# Designing a minibinder against a Bacteroidota thioesterase

This site on a Bacteroidota thioesterase poses a mixed chemical problem. Its strands carry leucines and isoleucines among charged and polar residues, so a binder must cover greasy surface while leaving polar groups with partners or access to water.

Target sequence: MKEPKEIILMMLNHDAFSKWLNINLIKIEKGYCTLSCKINHQMLNGFKILHGGITHSLSDSALAFAANAYGYKCVSIETSISHIKPVKEGEILTIIATEIHRGKSIGFYEVNILNEKDNLVSKFKGTVKISQDLW

Starting binder, a helical protein of 91 residues: GLSAHERALLAAFERFLRETLKTSPEARRIYERLASGRGTEADAERMARMFVQYALRRGEDNGEIDLNKVDLSDFVEKAVRRMRRRGAARQ

Folding the sequences together gives this model.
């Protein structure tokens, strides 16, 4: 069984989308993941604020890392997000995924995104399917 | 031996500490706990968050240093221990 950080670094290296998001790994353990991301111009909507799809994508990545860190391959099957504060270009976000519950085949996770003042930007909840396939 | 990437990342972290410990009581308290062996995993994670924000603000992620190649919390813990052994104390 590979270690959590080994698995997530493999995922980051093979994932062109995560590379495009310029995700930085702050911490990884089984069921827990903290990422950082600086918001660039390409991530903005027409109002020059962060596109909601970016906050959703960052949360989904953190969810995936936290869930896959156990060594069994996991995919998200249901996600929802509440957007709380707008984010501007140049802001640096912290993305924190925490496991709420993990059974044999289903896991539930919460992901919070914070700005540099530690104010909540978005709240996300996701469900993953846990397979028997190993990393 | 340290790789070229590891040396560059350590140099960036040393710059971060020199600048930040002068101005941030929070960073100073965390550093002191980590350097004395009293730090927690949460302390290392908090300092890693501070470091990555500093590095991204200064554009230190522009090709020479790839911040997503390491678990930054683990890096911070090891880097502080290394600096203490070298006698690189703030004062």
């Amino acid at each position: 069984m590979k270690e959590p950080k080994e698995i997530i670094l493999m995922m980051l290296n093979h994932d062109a989308f995560s590379k495009w998001l310029n995700i930085n790994l702050i911490k990884i353990e089984k069921g827990y993941c903290t990422l950082s991301c600086k918001i660039n111009h390409q991530m903005l909507n027409g109002f020059k604020i962060l596109h909601g799809g970016i906050t959703h994508s960052l949360s989904d990545s953190a969810l995936a890392f936290a869930a896959n860190a156990y060594g069994y391959k996991c995919v998200s099957i249901e996600t929802s997000i509440s957007h709380i504060k707008p984010v501007k270009e140049g802001e640096i976000l912290t993305i924190i995924a925490t496991e709420i519950h993990r059974g044999k085949s289903i896991g539930f996770y919460e992901v919070n995104i914070l700005n540099e003042k530690d104010n909540l930007v978005s709240k996300f909840k996701g469900t993953v399917k846990i397979s028997q396939d190993l990393w | 031996g340290l790789s070229a990437h590891e040396r560059a990342l350590l140099a960036a972290f040393e710059r971060f500490l020199r600048e930040t410990l002068k101005t941030s009581p929070e960073a100073r308290r965390i550093y002191e706990r980590l350097a004395s062996g009293r730090g927690t995993e949460a302390d290392a994670e908090r300092m890693a968050r501070m470091f990555v924000q500093y590095a991204l603000r200064r554009g230190e992620d522009n090709g020479e240093i790839d911040l997503n190649k390491v678990d930054l919390s683990d890096f911070v813990e090891k880097a502080v221990r290394r600096m203490r052994r070298r006698g690189a104390a703030r004062q």

All structures and outcomes here are model predictions, and experiments might show something different. Each candidate is built from, and compared with, the incumbent, the best design so far.

## Helix 3 and the loop into helix 4

Q: Would the K69R candidate be preferred over the incumbent for engaging the target?

A: No, predicted binding is about the same. Lysine and arginine at this loop position both only graze target L9, and the charge is unchanged. The starting design stays.

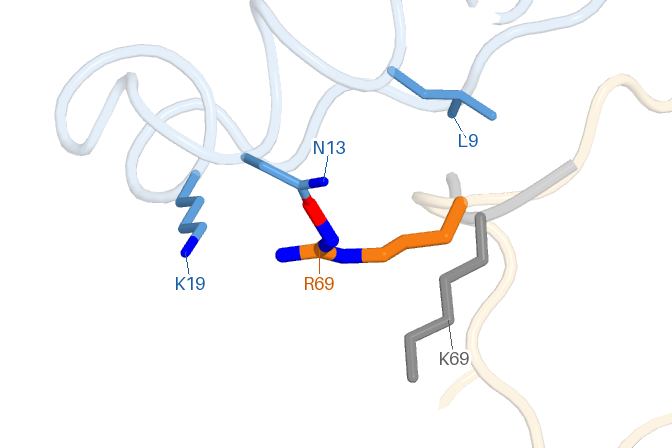
K69R near target L9, N13 and K19, with the old side chain gray, the new one orange and target residues blue. Here and below, any dashes link polar atoms that lie close in one sampled model; some don't hold up in repeat predictions, and the text doesn't count them.

Q: Consider E41Y, D71L and S73F. Do they raise, lower or preserve binding?

A: They roughly preserve predicted binding and are not kept. Binder L71 adds packing on target L25 and K27. However, Y41 gives up a salt bridge to target K27, and F73 loses serine's side-chain hydrogen bond to the target I26 backbone. Gains and losses may cancel.

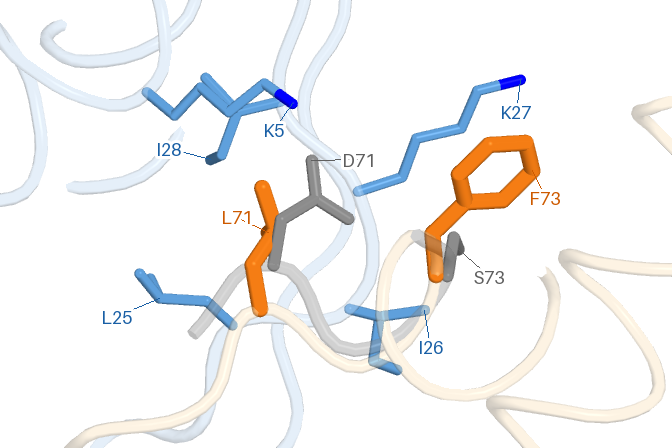
D71L and S73F near target K5 and L25 through I28.

Q: Does a candidate with E41A, R57I and L67S lose or gain affinity?

A: It loses predicted affinity. The binder gives up salt bridges to target K27 and E116, a hydrogen bond to the target G90 backbone, and L67's packing on target N24. No single substitution can be blamed.

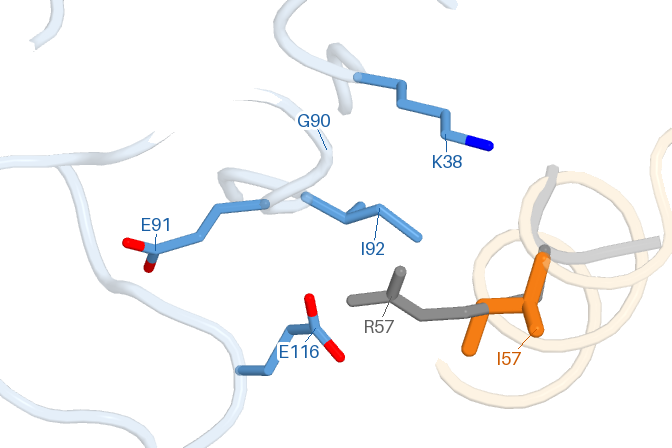
R57I near target G90, I92 and E116.

Q: If the binder carried E41F, L56V and D61N, would binding get stronger?

A: No, it is predicted to weaken. Binder V56 still rests against target K38 and I92 but loses the backbone hydrogen bond to K38. F41 trades its salt bridge with target K27 for packing, while position 61 makes no lasting contact either way. The lost polar links may matter.

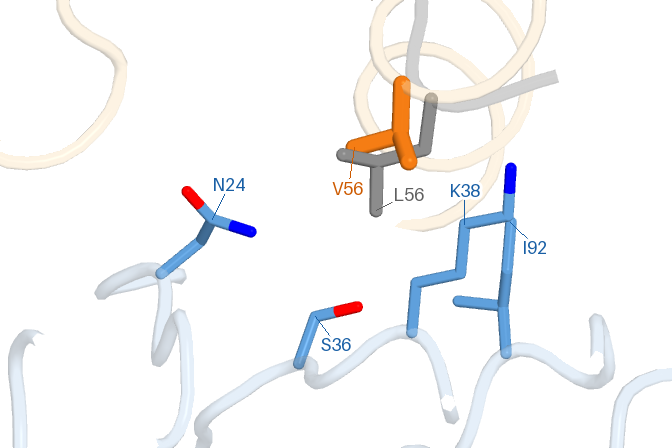
L56V near target N24, S36, K38 and I92.

Q: Are E41Y, R57L and S73D bad news for binding?

A: Yes, predicted binding suffers greatly. Binder D73 gains a salt bridge to target K27, but positions 41 and 57 lose theirs. Perhaps more importantly, the backbone hydrogen bonds joining binder 72 and 73 to target L25 and I26 disappear.

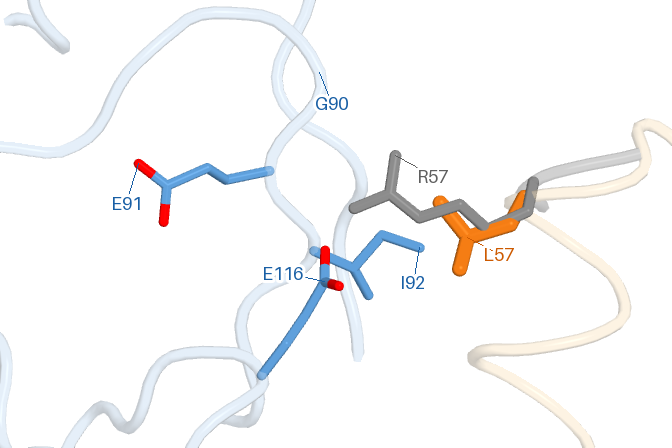
R57L near target G90, I92 and E116.

Q: Would a candidate with R49S, L56N and D74Y be preferred over the incumbent?

A: No, the incumbent is predicted to bind far better. Its residues at these positions supply salt bridges to target D118 and K5, and packing on target I26, T94, K38 and I92. The candidate cannot be placed reliably on the target, so its own contacts offer no explanation.

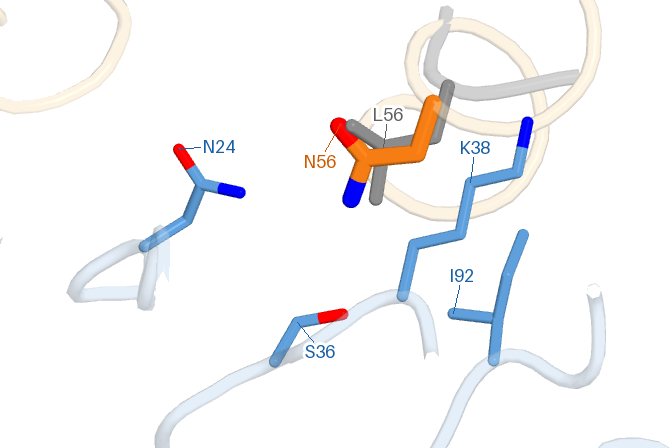
L56N with target N24, S36, K38 and I92.

## Around the target strand from N24 to I28

Q: Consider D71V. Does it raise, lower or preserve binding?

A: It raises predicted binding, and this candidate becomes the incumbent. Aspartate lies against target K5, whereas valine settles on target L25 and I28. A nonpolar side chain probably suits this greasy patch better than a carboxylate. The earlier leucine brings no net gain, but its accompanying substitutions may mask one.

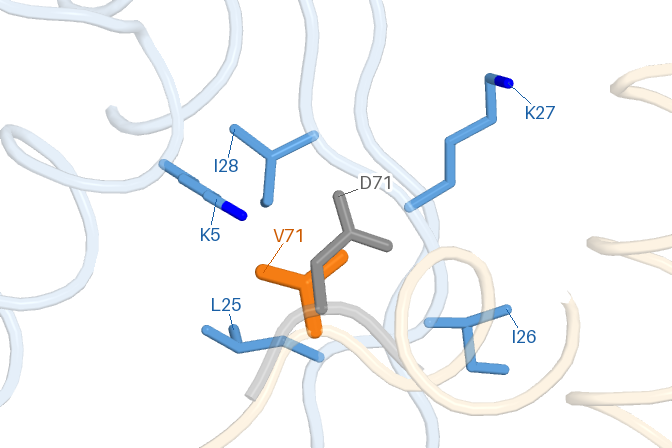
D71V near target K5, L25 and I28.

Q: Does a candidate with H5N, V52T and K78M lose or gain affinity?

A: It gains predicted affinity, and all three substitutions carry forward. Binder M78 removes a positive charge near target K5, plausibly easing repulsion. T52 keeps valine's contact with target I26 but not with N24 or S36, and binder position 5 has no stable contact before or after. Their separate contributions are unknown.

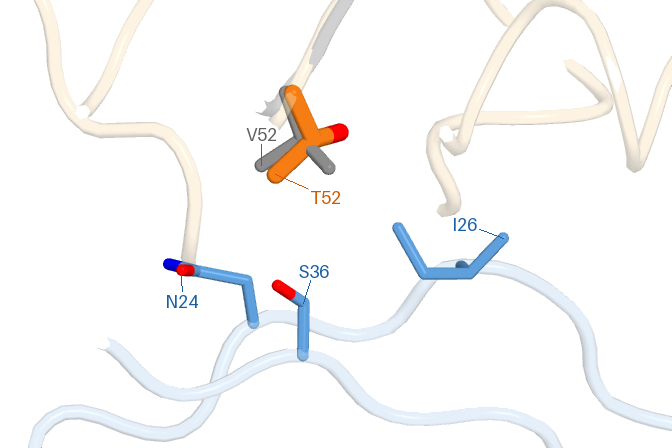
V52T near target N24, I26 and S36.

Q: If the binder carried K69V, V70M and S73A, would binding get stronger?

A: No, it is expected to weaken. Binder positions 69 and 70 only brush the target in either form. A73 keeps the backbone pairing with target I26 but lacks the hydroxyl for a second hydrogen bond. Elsewhere, binder N68 loses its bond to target N13, and V71 its packing on target L9. These losses may add up.

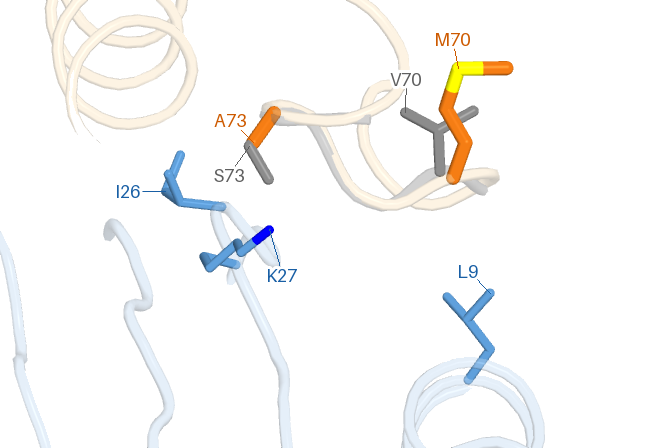
S73A and V70M near target L9, I26 and K27.

Q: Are E41S, L72I and R90A bad news for binding?

A: No, predicted binding rises, and all three join the incumbent. Binder I72 keeps the backbone bond to target L25 and now packs against L25 as well as I26. S41 replaces the salt bridge to target K27 with a hydrogen bond and removes a negative charge near target E29. Binder position 90 has no steady contact. Closer packing and less repulsion could both contribute.

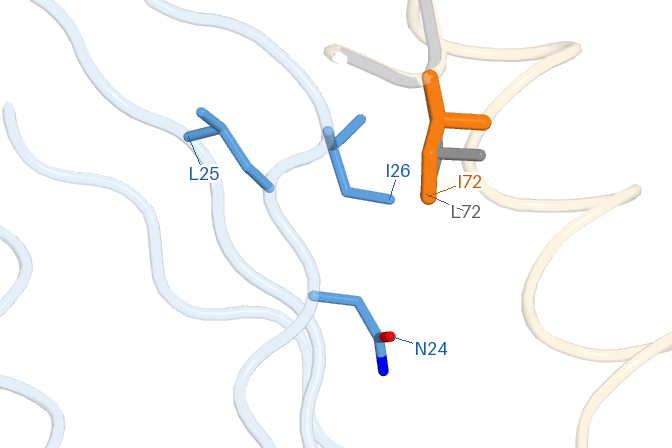
L72I near target N24, L25 and I26.

Q: Would a candidate with R57H, V71Y and I72Y be preferred over the incumbent?

A: No, the incumbent binds better in the prediction. Binder Y71 adds a hydrogen bond to the target I28 backbone, but Y72 stops packing on target L25. H57 exchanges the salt bridge to target E116 for a hydrogen bond and loses the link to target G90. These mixed changes single out no cause.

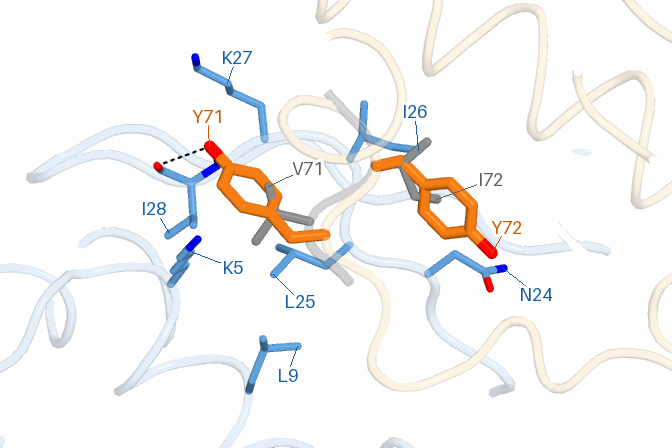
V71Y and I72Y near target K5, L9 and N24 through I28.

Q: Consider A48M, T52Y and I72V. Do they raise, lower or preserve binding?

A: They lower predicted binding sharply. The larger binder residues M48 and Y52 add contacts along target N24 to I26, yet binder 72 and 73 lose their backbone bonds to that strand, and V72 hardly reaches it. Extra bulk on helix 3 may displace this segment, though the shorter valine could also contribute.

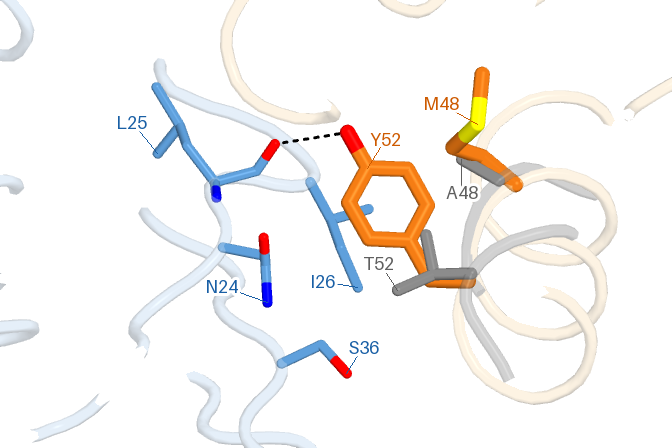
T52Y and A48M near target N24, L25, I26 and S36.

## The contact face of helix 3 and the start of helix 4

Q: Does the R57G candidate lose or gain affinity?

A: Neither, as predicted affinity is about level, and the incumbent keeps R57. Glycine gives up the salt bridge to target E116, the hydrogen bond to target G90 and most contact with target I92. These interactions apparently bring little net benefit, so earlier setbacks involving position 57 may owe more to the accompanying substitutions.

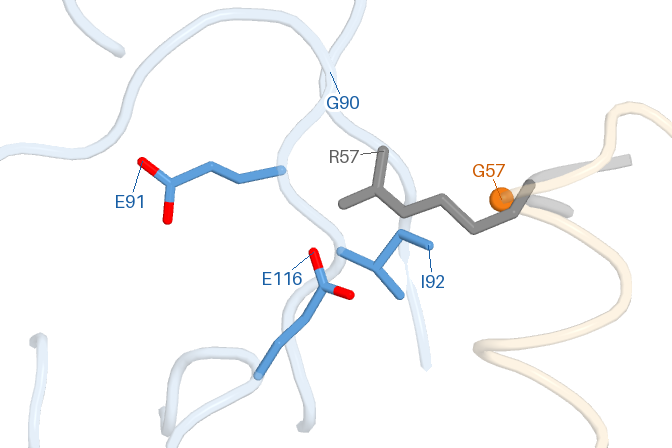
R57G near target G90, I92 and E116.

Q: If the binder carried R49H, L56S and N68H, would binding get stronger?

A: No, it is predicted to weaken greatly. Binder positions 49 and 46 both lose salt bridges to target D118, and S56 lacks leucine's packing on target K38 and I92. H68 trades a bond to target N13 for contacts with target N22 and I23, which apparently cannot compensate.

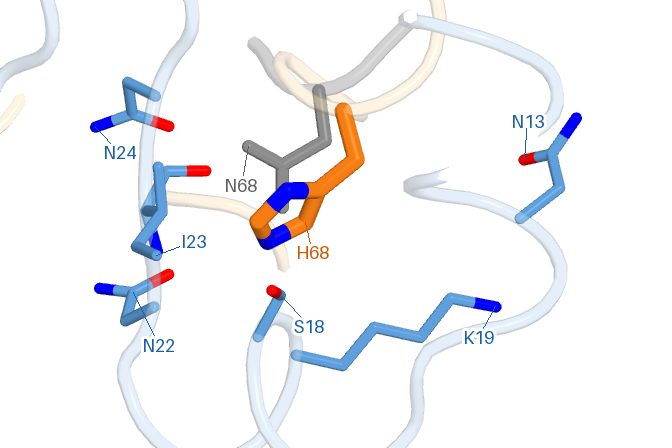
N68H near target N13, N22 and I23.

Q: Are V71L, I72F and S73F bad news for binding?

A: Yes, modelled binding falls steeply. Binder L71 keeps valine's partners, but F72 and F73 lose their backbone bonds to target L25 and I26 and merely skim target K5. Binder D74 also loses its salt bridge to that lysine. Since an earlier candidate tolerates S73F, the difficulty may be F72 or the two adjacent rings.

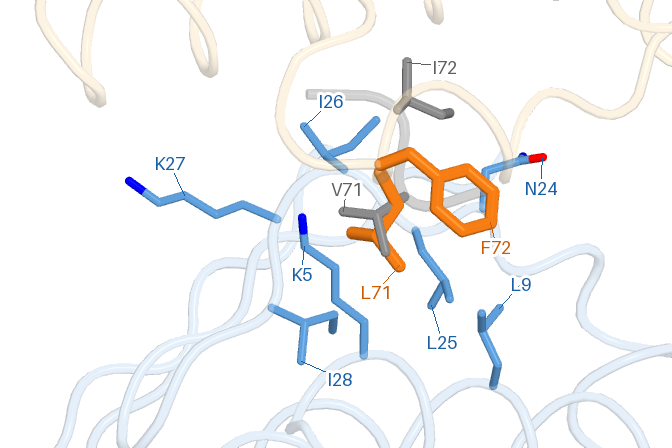
V71L and I72F near target K5, L9, L25 and I26.

Q: Would the A48L candidate be preferred over the incumbent?

A: No, the incumbent is predicted to bind far better. Alanine scarcely meets target I26, while leucine packs against it. In exchange, binder I72 loses both its backbone bond and its packing with target L25, and V71 loses contact with target K27. This lone substitution suggests that bulk at position 48 crowds the neighbouring segment off the strand.

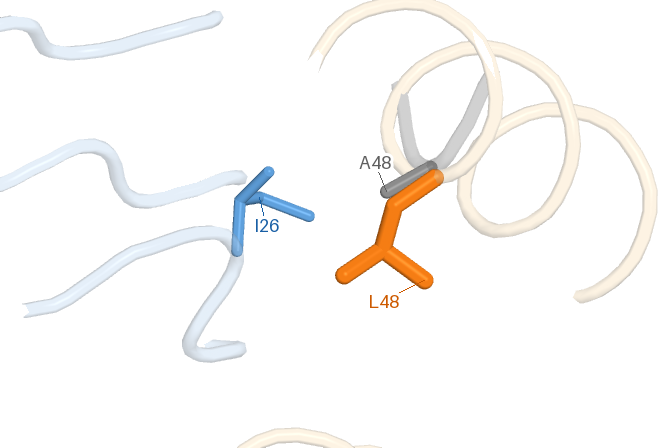
A48L beside target I26.

## The whole interface

The best design carries H5N, E41S, V52T, D71V, L72I, K78M and R90A. It is predicted to bind far better than the start, with a confidently modelled interface.

Final sequence: GLSANERALLAAFERFLRETLKTSPEARRIYERLASGRGTSADAERMARMFTQYALRRGEDNGEIDLNKVVISDFVEMAVRRMRRRGAAAQ

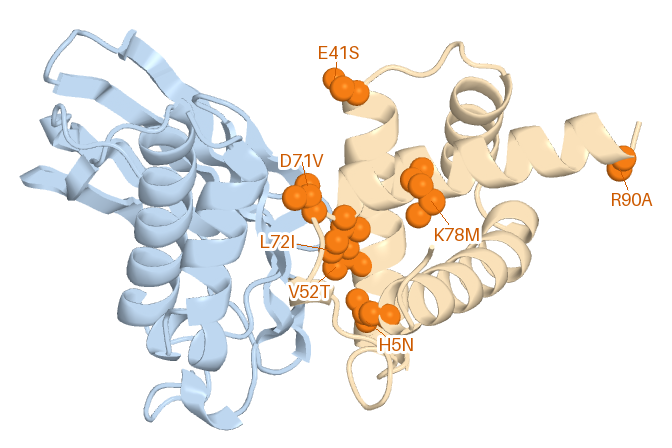
The final complex, with the target pale blue, the binder pale orange and side chains that differ from the start as orange spheres.

The predictions favor a binder that holds positions 71 to 73 against the target strand from L25 to I28. They favor nonpolar valine over aspartate at 71, and the best design follows it with isoleucine for packing and serine for an extra hydrogen bond. Every candidate seen to lose the backbone bond between binder 72 and target L25 fares far worse.

On helix 3, the favored pattern is a small residue at 48, a compact one at 52, arginines at 46 and 49 facing target D118, and leucine at 56 against target K38 and I92. Binder E45 also bonds to target K27, Y32 and T34, although neither it nor R46 is ever varied. Binder R57 appears dispensable. Neutral residues at 41 and 78 avoid like charges near target E29 and K5, though their support, like that for 49, 52, 56, 72 and 73, comes only from combined substitutions.

The predictions argue against bulk at binder 48 and, less directly, against aromatic rings at 52 or 72 and against replacing R49 and L56 together. Above all, they disfavor added contacts that cost the backbone pairing with the target strand.